# Designing a nanobody against an anti-sigma factor antagonist

The target is an anti-sigma factor antagonist from Armatimonadota: MNAAQLTVNNRPTDKGALIEAVGEVDLTTVGQLREPVLEAVNNGSKSAVIVDLSRVDFIDSAGLALLVEARKRLAPDARPLHILLTPGRQPERVLRLGRFDTIMNLAYDFADIA

The starting nanobody, numbered sequentially along its chain, is: EVQLVESGGGLVQPGGSLRLSCAASGRTSEIGLMGWFRQAPGQEREFVALIILLEGITDYSDSAKGRFTISRDNAKNTVYLQMNSLKPEDTGVYFCAASLRGDLERFYWGQGTQVTVSS

This is the structural model for those sequences.
Amino acid sequence: MNAAQLTVNNRPTDKGALIEAVGEVDLTTVGQLREPVLEAVNNGSKSAVIVDLSRVDFIDSAGLALLVEARKRLAPDARPLHILLTPGRQPERVLRLGRFDTIMNLAYDFADIA
Amino acid sequence: EVQLVESGGGLVQPGGSLRLSCAASGRTSEIGLMGWFRQAPGQEREFVALIILLEGITDYSDSAKGRFTISRDNAKNTVYLQMNSLKPEDTGVYFCAASLRGDLERFYWGQGTQVTVSS
Repeated sequence: MNAAQLTVNNRPTDKGALIEAVGEVDLTTVGQLREPVLEAVNNGSKSAVIVDLSRVDFIDSAGLALLVEARKRLAPDARPLHILLTPGRQPERVLRLGRFDTIMNLAYDFADIA
Repeated sequence: EVQLVESGGGLVQPGGSLRLSCAASGRTSEIGLMGWFRQAPGQEREFVALIILLEGITDYSDSAKGRFTISRDNAKNTVYLQMNSLKPEDTGVYFCAASLRGDLERFYWGQGTQVTVSS
């Protein structure tokens, strides 16, 4: 097994549920990210969900679909979705080129998340 | 490569409707995302709607929600933008865009179709 690798950790914070991903998000790995993200979305006890992609090297359309789904599920309750990114990495370029910065809250430092 | 051809633009009165079409050709089985963007003179190109093809997930800008609907016809490799309740501020050139499933950093663009909403 030498396909894409992904490590996901999740924990509560004073800003909401934090889901930290490291590695690559693609069709073969996205399930590992989906589970904790949707759990945080569906449980309803936190005001925000924070998906930390700052150490993710690659995201494909399956990963993007998960982020859009999460945003849509949080919207009825006015719960924010924040995406943590590292400038210049592939996930930031994807989100900026597709203008997802106009429909998602992009951040570059956890401290800046309100 | 991927080629995109838009059609369906035109002149319409406020409150009217238009349906834009975007036909894709070349590498169509590899397309992961299609969408619509628009650009008014002197403005940056702005997101209107997207559809993530395999998952069928759609999303819209705030200005489009409730008035516009993106849909697809996989048999014809075509996506549509149904625009209802049009307003003068919807005026602009509407561009179809696509990216490949594994290469979302590269967008392919059509040449655009003009939509003009005026009385």

Every structure and binding effect described here is predicted by computation rather than measured.

## CDR2 and the helix around target A65

Q: Binder E55 rests against target A65. What does E55→I do?

A: It is predicted to diminish binding, so the starting design remains the parent sequence. I55 finds no steady partner, and binder D59 loses target I103, although binder E44 gains a salt bridge with target R99. This spot may be too exposed to reward a hydrophobic side chain.

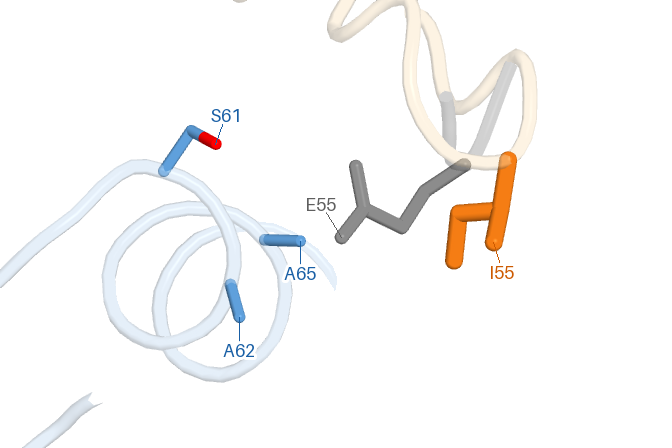
E55→I near target S61, A62 and A65, with the old side chain gray, the new one orange and target residues blue. Dashes in these pictures mark polar contacts in a single prediction; only those that persist from model to model count as bonds in the text.

## The CDR3 loop

Q: Binder L104 nestles among target D60, S61, L64 and V94. How does L104→Y fare?

A: It scores far below the parent sequence. No reliable bound arrangement emerges, perhaps because tyrosine's rigid ring cannot fit a space that suits leucine.

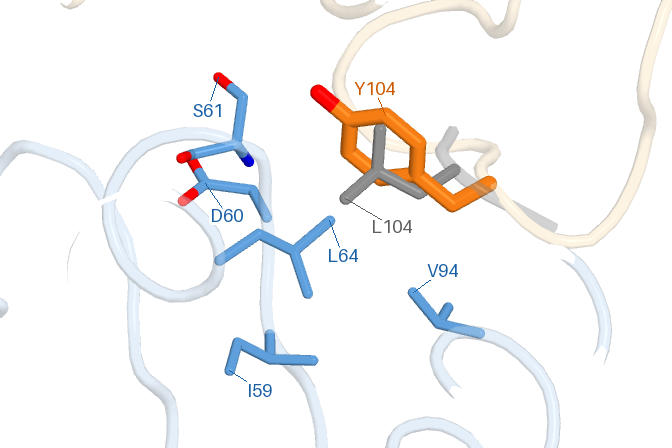
L104→Y with target I59, D60, S61, L64 and V94.

Q: Binder G102 only grazes target F58 and D60. What happens with G102→E?

A: Predicted binding is essentially unchanged, and the mutation is not kept. E102 puts negative charge near target D60, and the contacts do not explain why that costs so little.

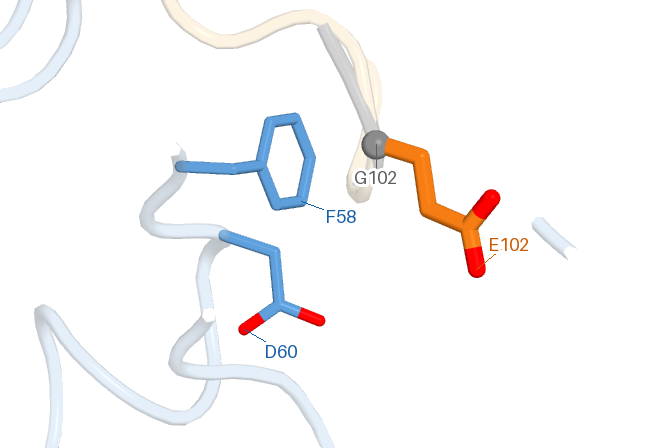
G102→E beside target F58 and D60.

Q: Binder E105 lies against target Q90 and R93, forming a salt bridge with the arginine. What about E105→F?

A: The calculation strongly disfavors it and cannot place the nanobody with confidence. Phenylalanine has no charge to pair with R93, which probably matters in this polar patch.

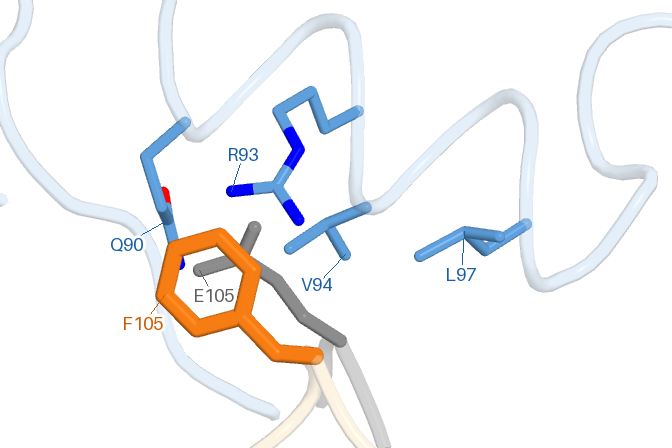
E105→F with target Q90, R93, V94 and L97.

Q: Back at binder G102, with its faint contact to target F58 and D60, what does G102→V do?

A: It scores about level with the parent sequence, which stays. Valine also just brushes those residues, apparently too short to pack well.

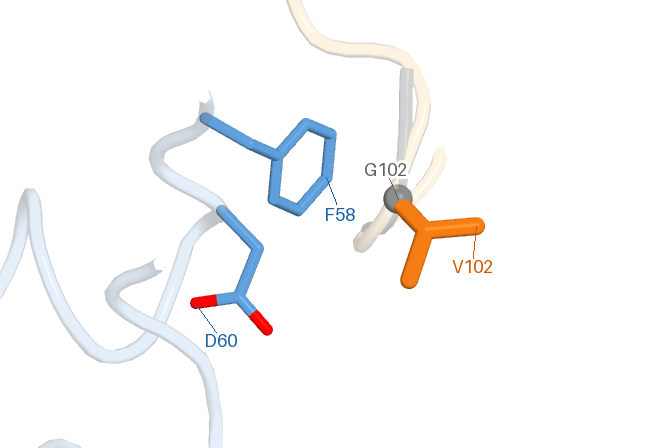
G102→V beside target F58 and D60.

Q: And G102→S, at the same glycine near target F58 and D60?

A: Again, predicted binding hardly moves and glycine stays. Serine remains at the fringe of both residues, its hydroxyl seemingly finding no useful partner.

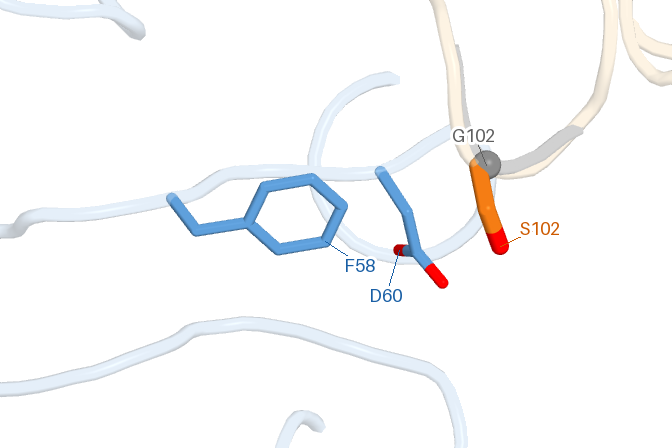
G102→S beside target F58 and D60.

## CDR1 and CDR3 around target S61

Q: Binder L33, in CDR1, lightly touches target L64 and F100. How does L33→I compare?

A: The calculation has no real preference, so leucine is retained. I33 skims target S61 and L64, trading one marginal contact for another.

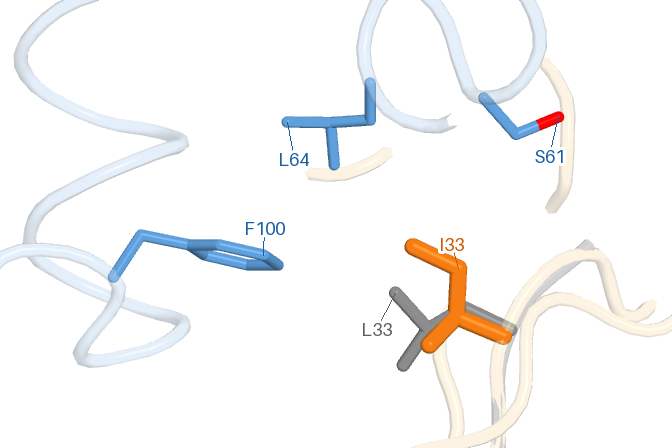
L33→I near target S61, L64 and F100.

Q: Binder E105 contacts target Q90 and pairs with R93. What follows from E105→K?

A: This design is a much poorer predicted binder, with no dependable docking position. Lysine would bring positive charge up to R93. Together with the phenylalanine result, this suggests that the acid matters.

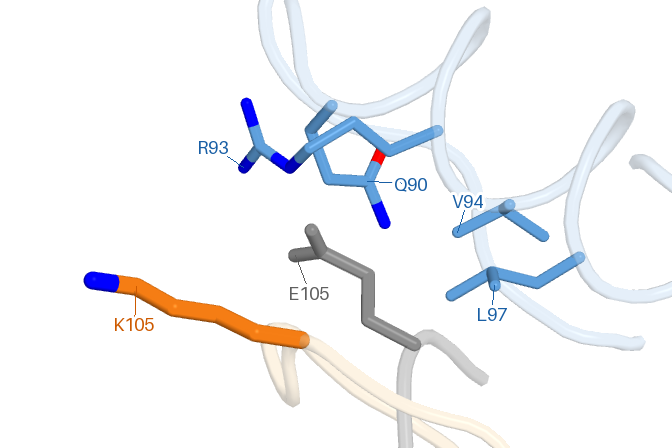
E105→K with target Q90, R93, V94 and L97.

Q: What does L104→N do where the binder's leucine meets target D60, S61, L64 and V94?

A: It is predicted to diminish binding sharply, and the complex becomes uncertain. Asparagine is close to leucine in size, but its polar amide is probably a poor match for L64 and V94.

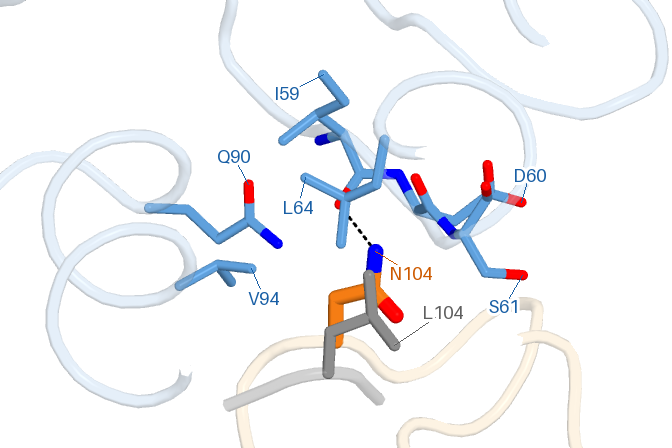
L104→N with target I59, D60, S61, L64, Q90 and V94.

Q: Binder G102 sits just within reach of target F58 and D60. What about G102→R?

A: It is predicted to boost binding greatly, and this design becomes the parent sequence. R102 forms salt bridges with target D26 and D60 and lies against F58. Binder I52 also picks up target S61, and binder E105 picks up L97. Arginine seems to supply the reach and positive charge that the earlier substitutions lacked.

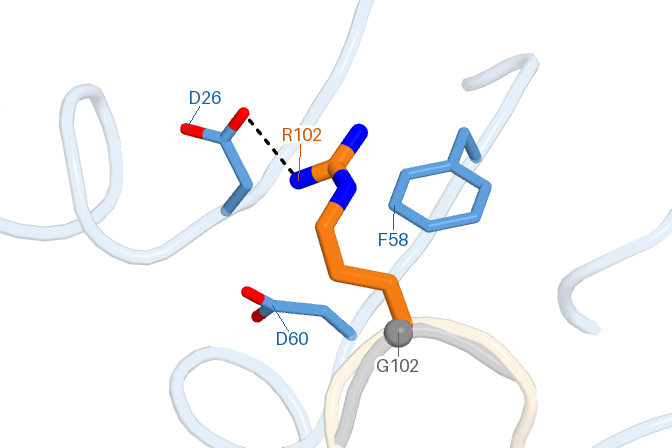
G102→R with target D26, F58 and D60.

Q: Binder R101 makes a backbone-to-backbone hydrogen bond with target S61. On the new parent sequence, how does R101→I fare?

A: It is disfavored by the calculation. The hydrogen bond survives and binder I57 gains target A65, so the contacts do not account for the drop. A beta-branched residue might suit the loop's shape less well.

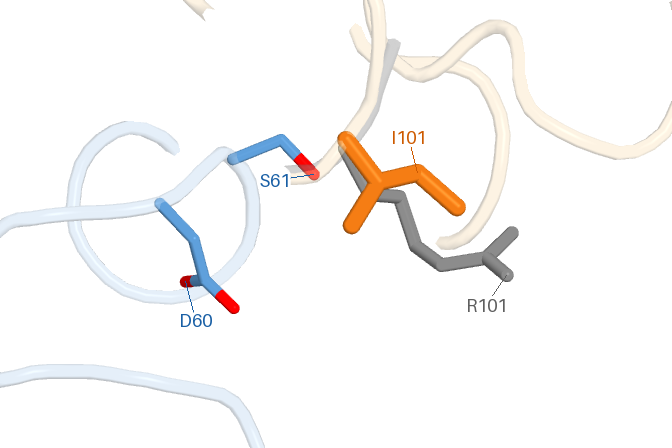
R101→I beside target D60 and S61.

## CDR2 beside target V68

Q: Binder I57 leans on target V68 in the parent sequence. What does I57→V change?

A: Very little in predicted binding, so isoleucine stays. V57 contacts target A65 and V68, and binder E44 gains a salt bridge with target R99. Either branched hydrophobic residue appears able to cover this helix face.

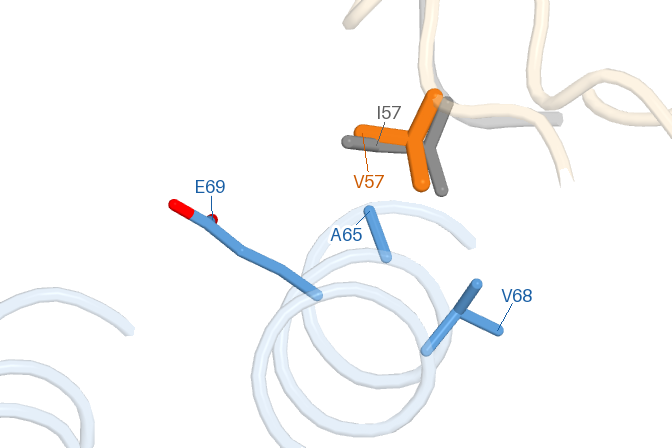
I57→V with target A65, V68 and E69.

## The surface around target D60 and L64

Q: Binder L104 fills the space between target D60, S61, L64 and V94. What happens with L104→S?

A: The design scores well below the parent sequence, by a large margin. S104 keeps only V94. Binder D59 loses target I103, and binder E105 loses its packing against R93 and L97. Serine probably leaves the space underfilled, loosening other contacts too.

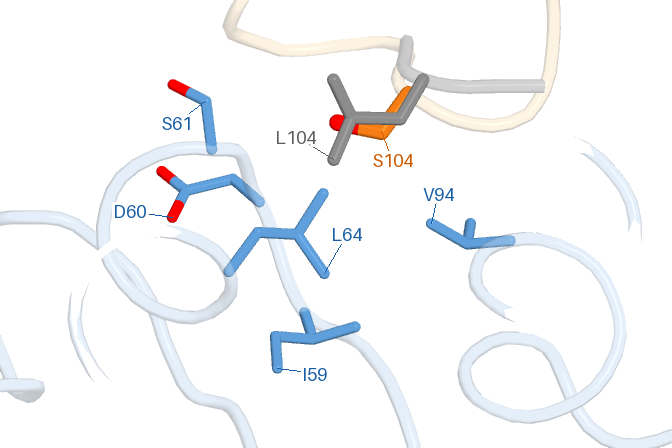
L104→S with target I59, D60, S61, L64 and V94.

Q: Binder G32, in CDR1, makes only passing contact with target S61. How does G32→L do?

A: It is a far poorer predicted binder, and no convincing complex forms. There may be no room for leucine, or the loop may need a backbone shape that glycine allows.

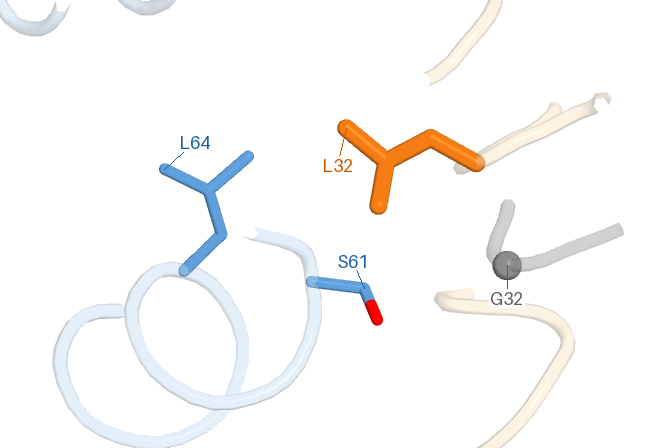
G32→L near target S61 and L64.

Q: Binder R102 pairs with target D26 and D60 and rests on F58. What is the effect of R102→K?

A: Predicted binding falls steeply. K102 forms neither salt bridge and only skims F58 and D60. Binder I52 loses target S61, while binder I57 gains A65. Charge alone seems insufficient: arginine's broad, flat guanidinium group can engage two carboxylates more readily than lysine's amine.

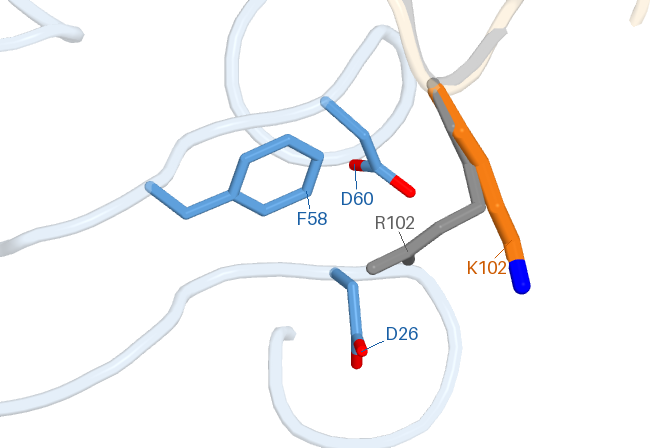
R102→K with target D26, F58 and D60.

Q: What if R102→M replaces that same link to target D26, F58 and D60?

A: It scores below the parent sequence, so arginine stays. Methionine lies against F58 and D60 but cannot form salt bridges. That packing may explain why it loses less than lysine does.

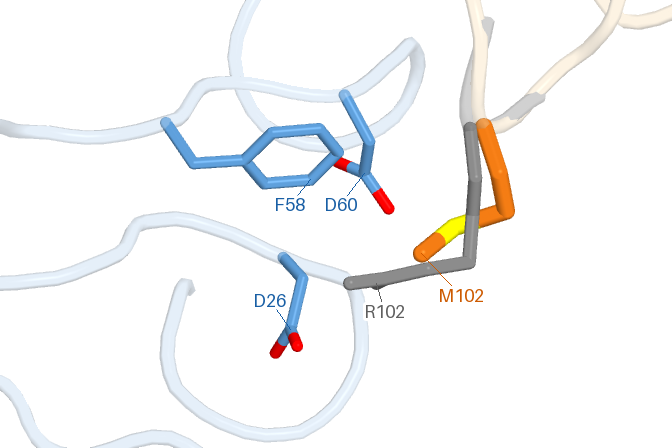
R102→M with target D26, F58 and D60.

## CDR2 and the turn around target R99

Q: Binder D59 touches target V68 and I103 and forms a salt bridge with R71. What does D59→H do?

A: The calculation favors it, and it is carried forward. H59 gives up V68 and R71, but hydrogen-bonds to the backbone of target G98 and R99 and packs against F100 and I103. Its ring likely suits a site that mixes backbone polar groups with hydrophobic side chains.

Elsewhere, binder F47, L50 and I57 gain target R99, G98 and A65, respectively, while binder E105 loses L97. Binder K65 also no longer sits near the like-charged target R71, which may help.

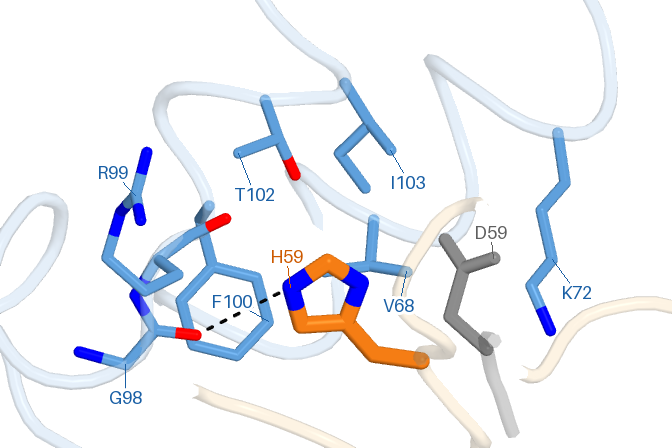
D59→H with target V68, K72, G98, R99, F100, T102 and I103.

## What the target wants from a binder

The best design combines G102→R and D59→H. It scores far above the start, with a confidently modelled interface.

Its sequence is: EVQLVESGGGLVQPGGSLRLSCAASGRTSEIGLMGWFRQAPGQEREFVALIILLEGITHYSDSAKGRFTISRDNAKNTVYLQMNSLKPEDTGVYFCAASLRRDLERFYWGQGTQVTVSS

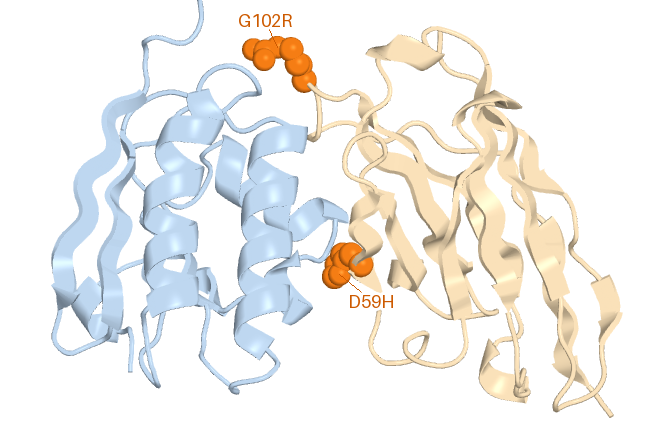
The whole final complex, with the target pale blue, the binder pale orange and the changed side chains as orange spheres.

The predictions favor three anchors in the binder's CDR3. Position 102 wants arginine to span target D26 and D60 while resting on F58. Position 104 wants leucine's hydrophobic shape against target L64 and V94. Position 105 wants glutamate opposite target R93.

In CDR2, the calculation prefers histidine to aspartate at 59, facing the target's G98–F100 turn and I103, and accepts isoleucine or valine at 57. Binder F47, L50, I52 and F107 add packing and T58 hydrogen-bonds to target K72, though none of these was varied.

The predictions argue against aromatic or polar replacements for binder L104, removing the acid at 105, and treating lysine as equivalent to arginine at 102. They also disfavor leucine at 32 and isoleucine at 55 or 101. On this target, extra hydrophobic bulk appears less useful than a side chain whose shape and charge both match its site.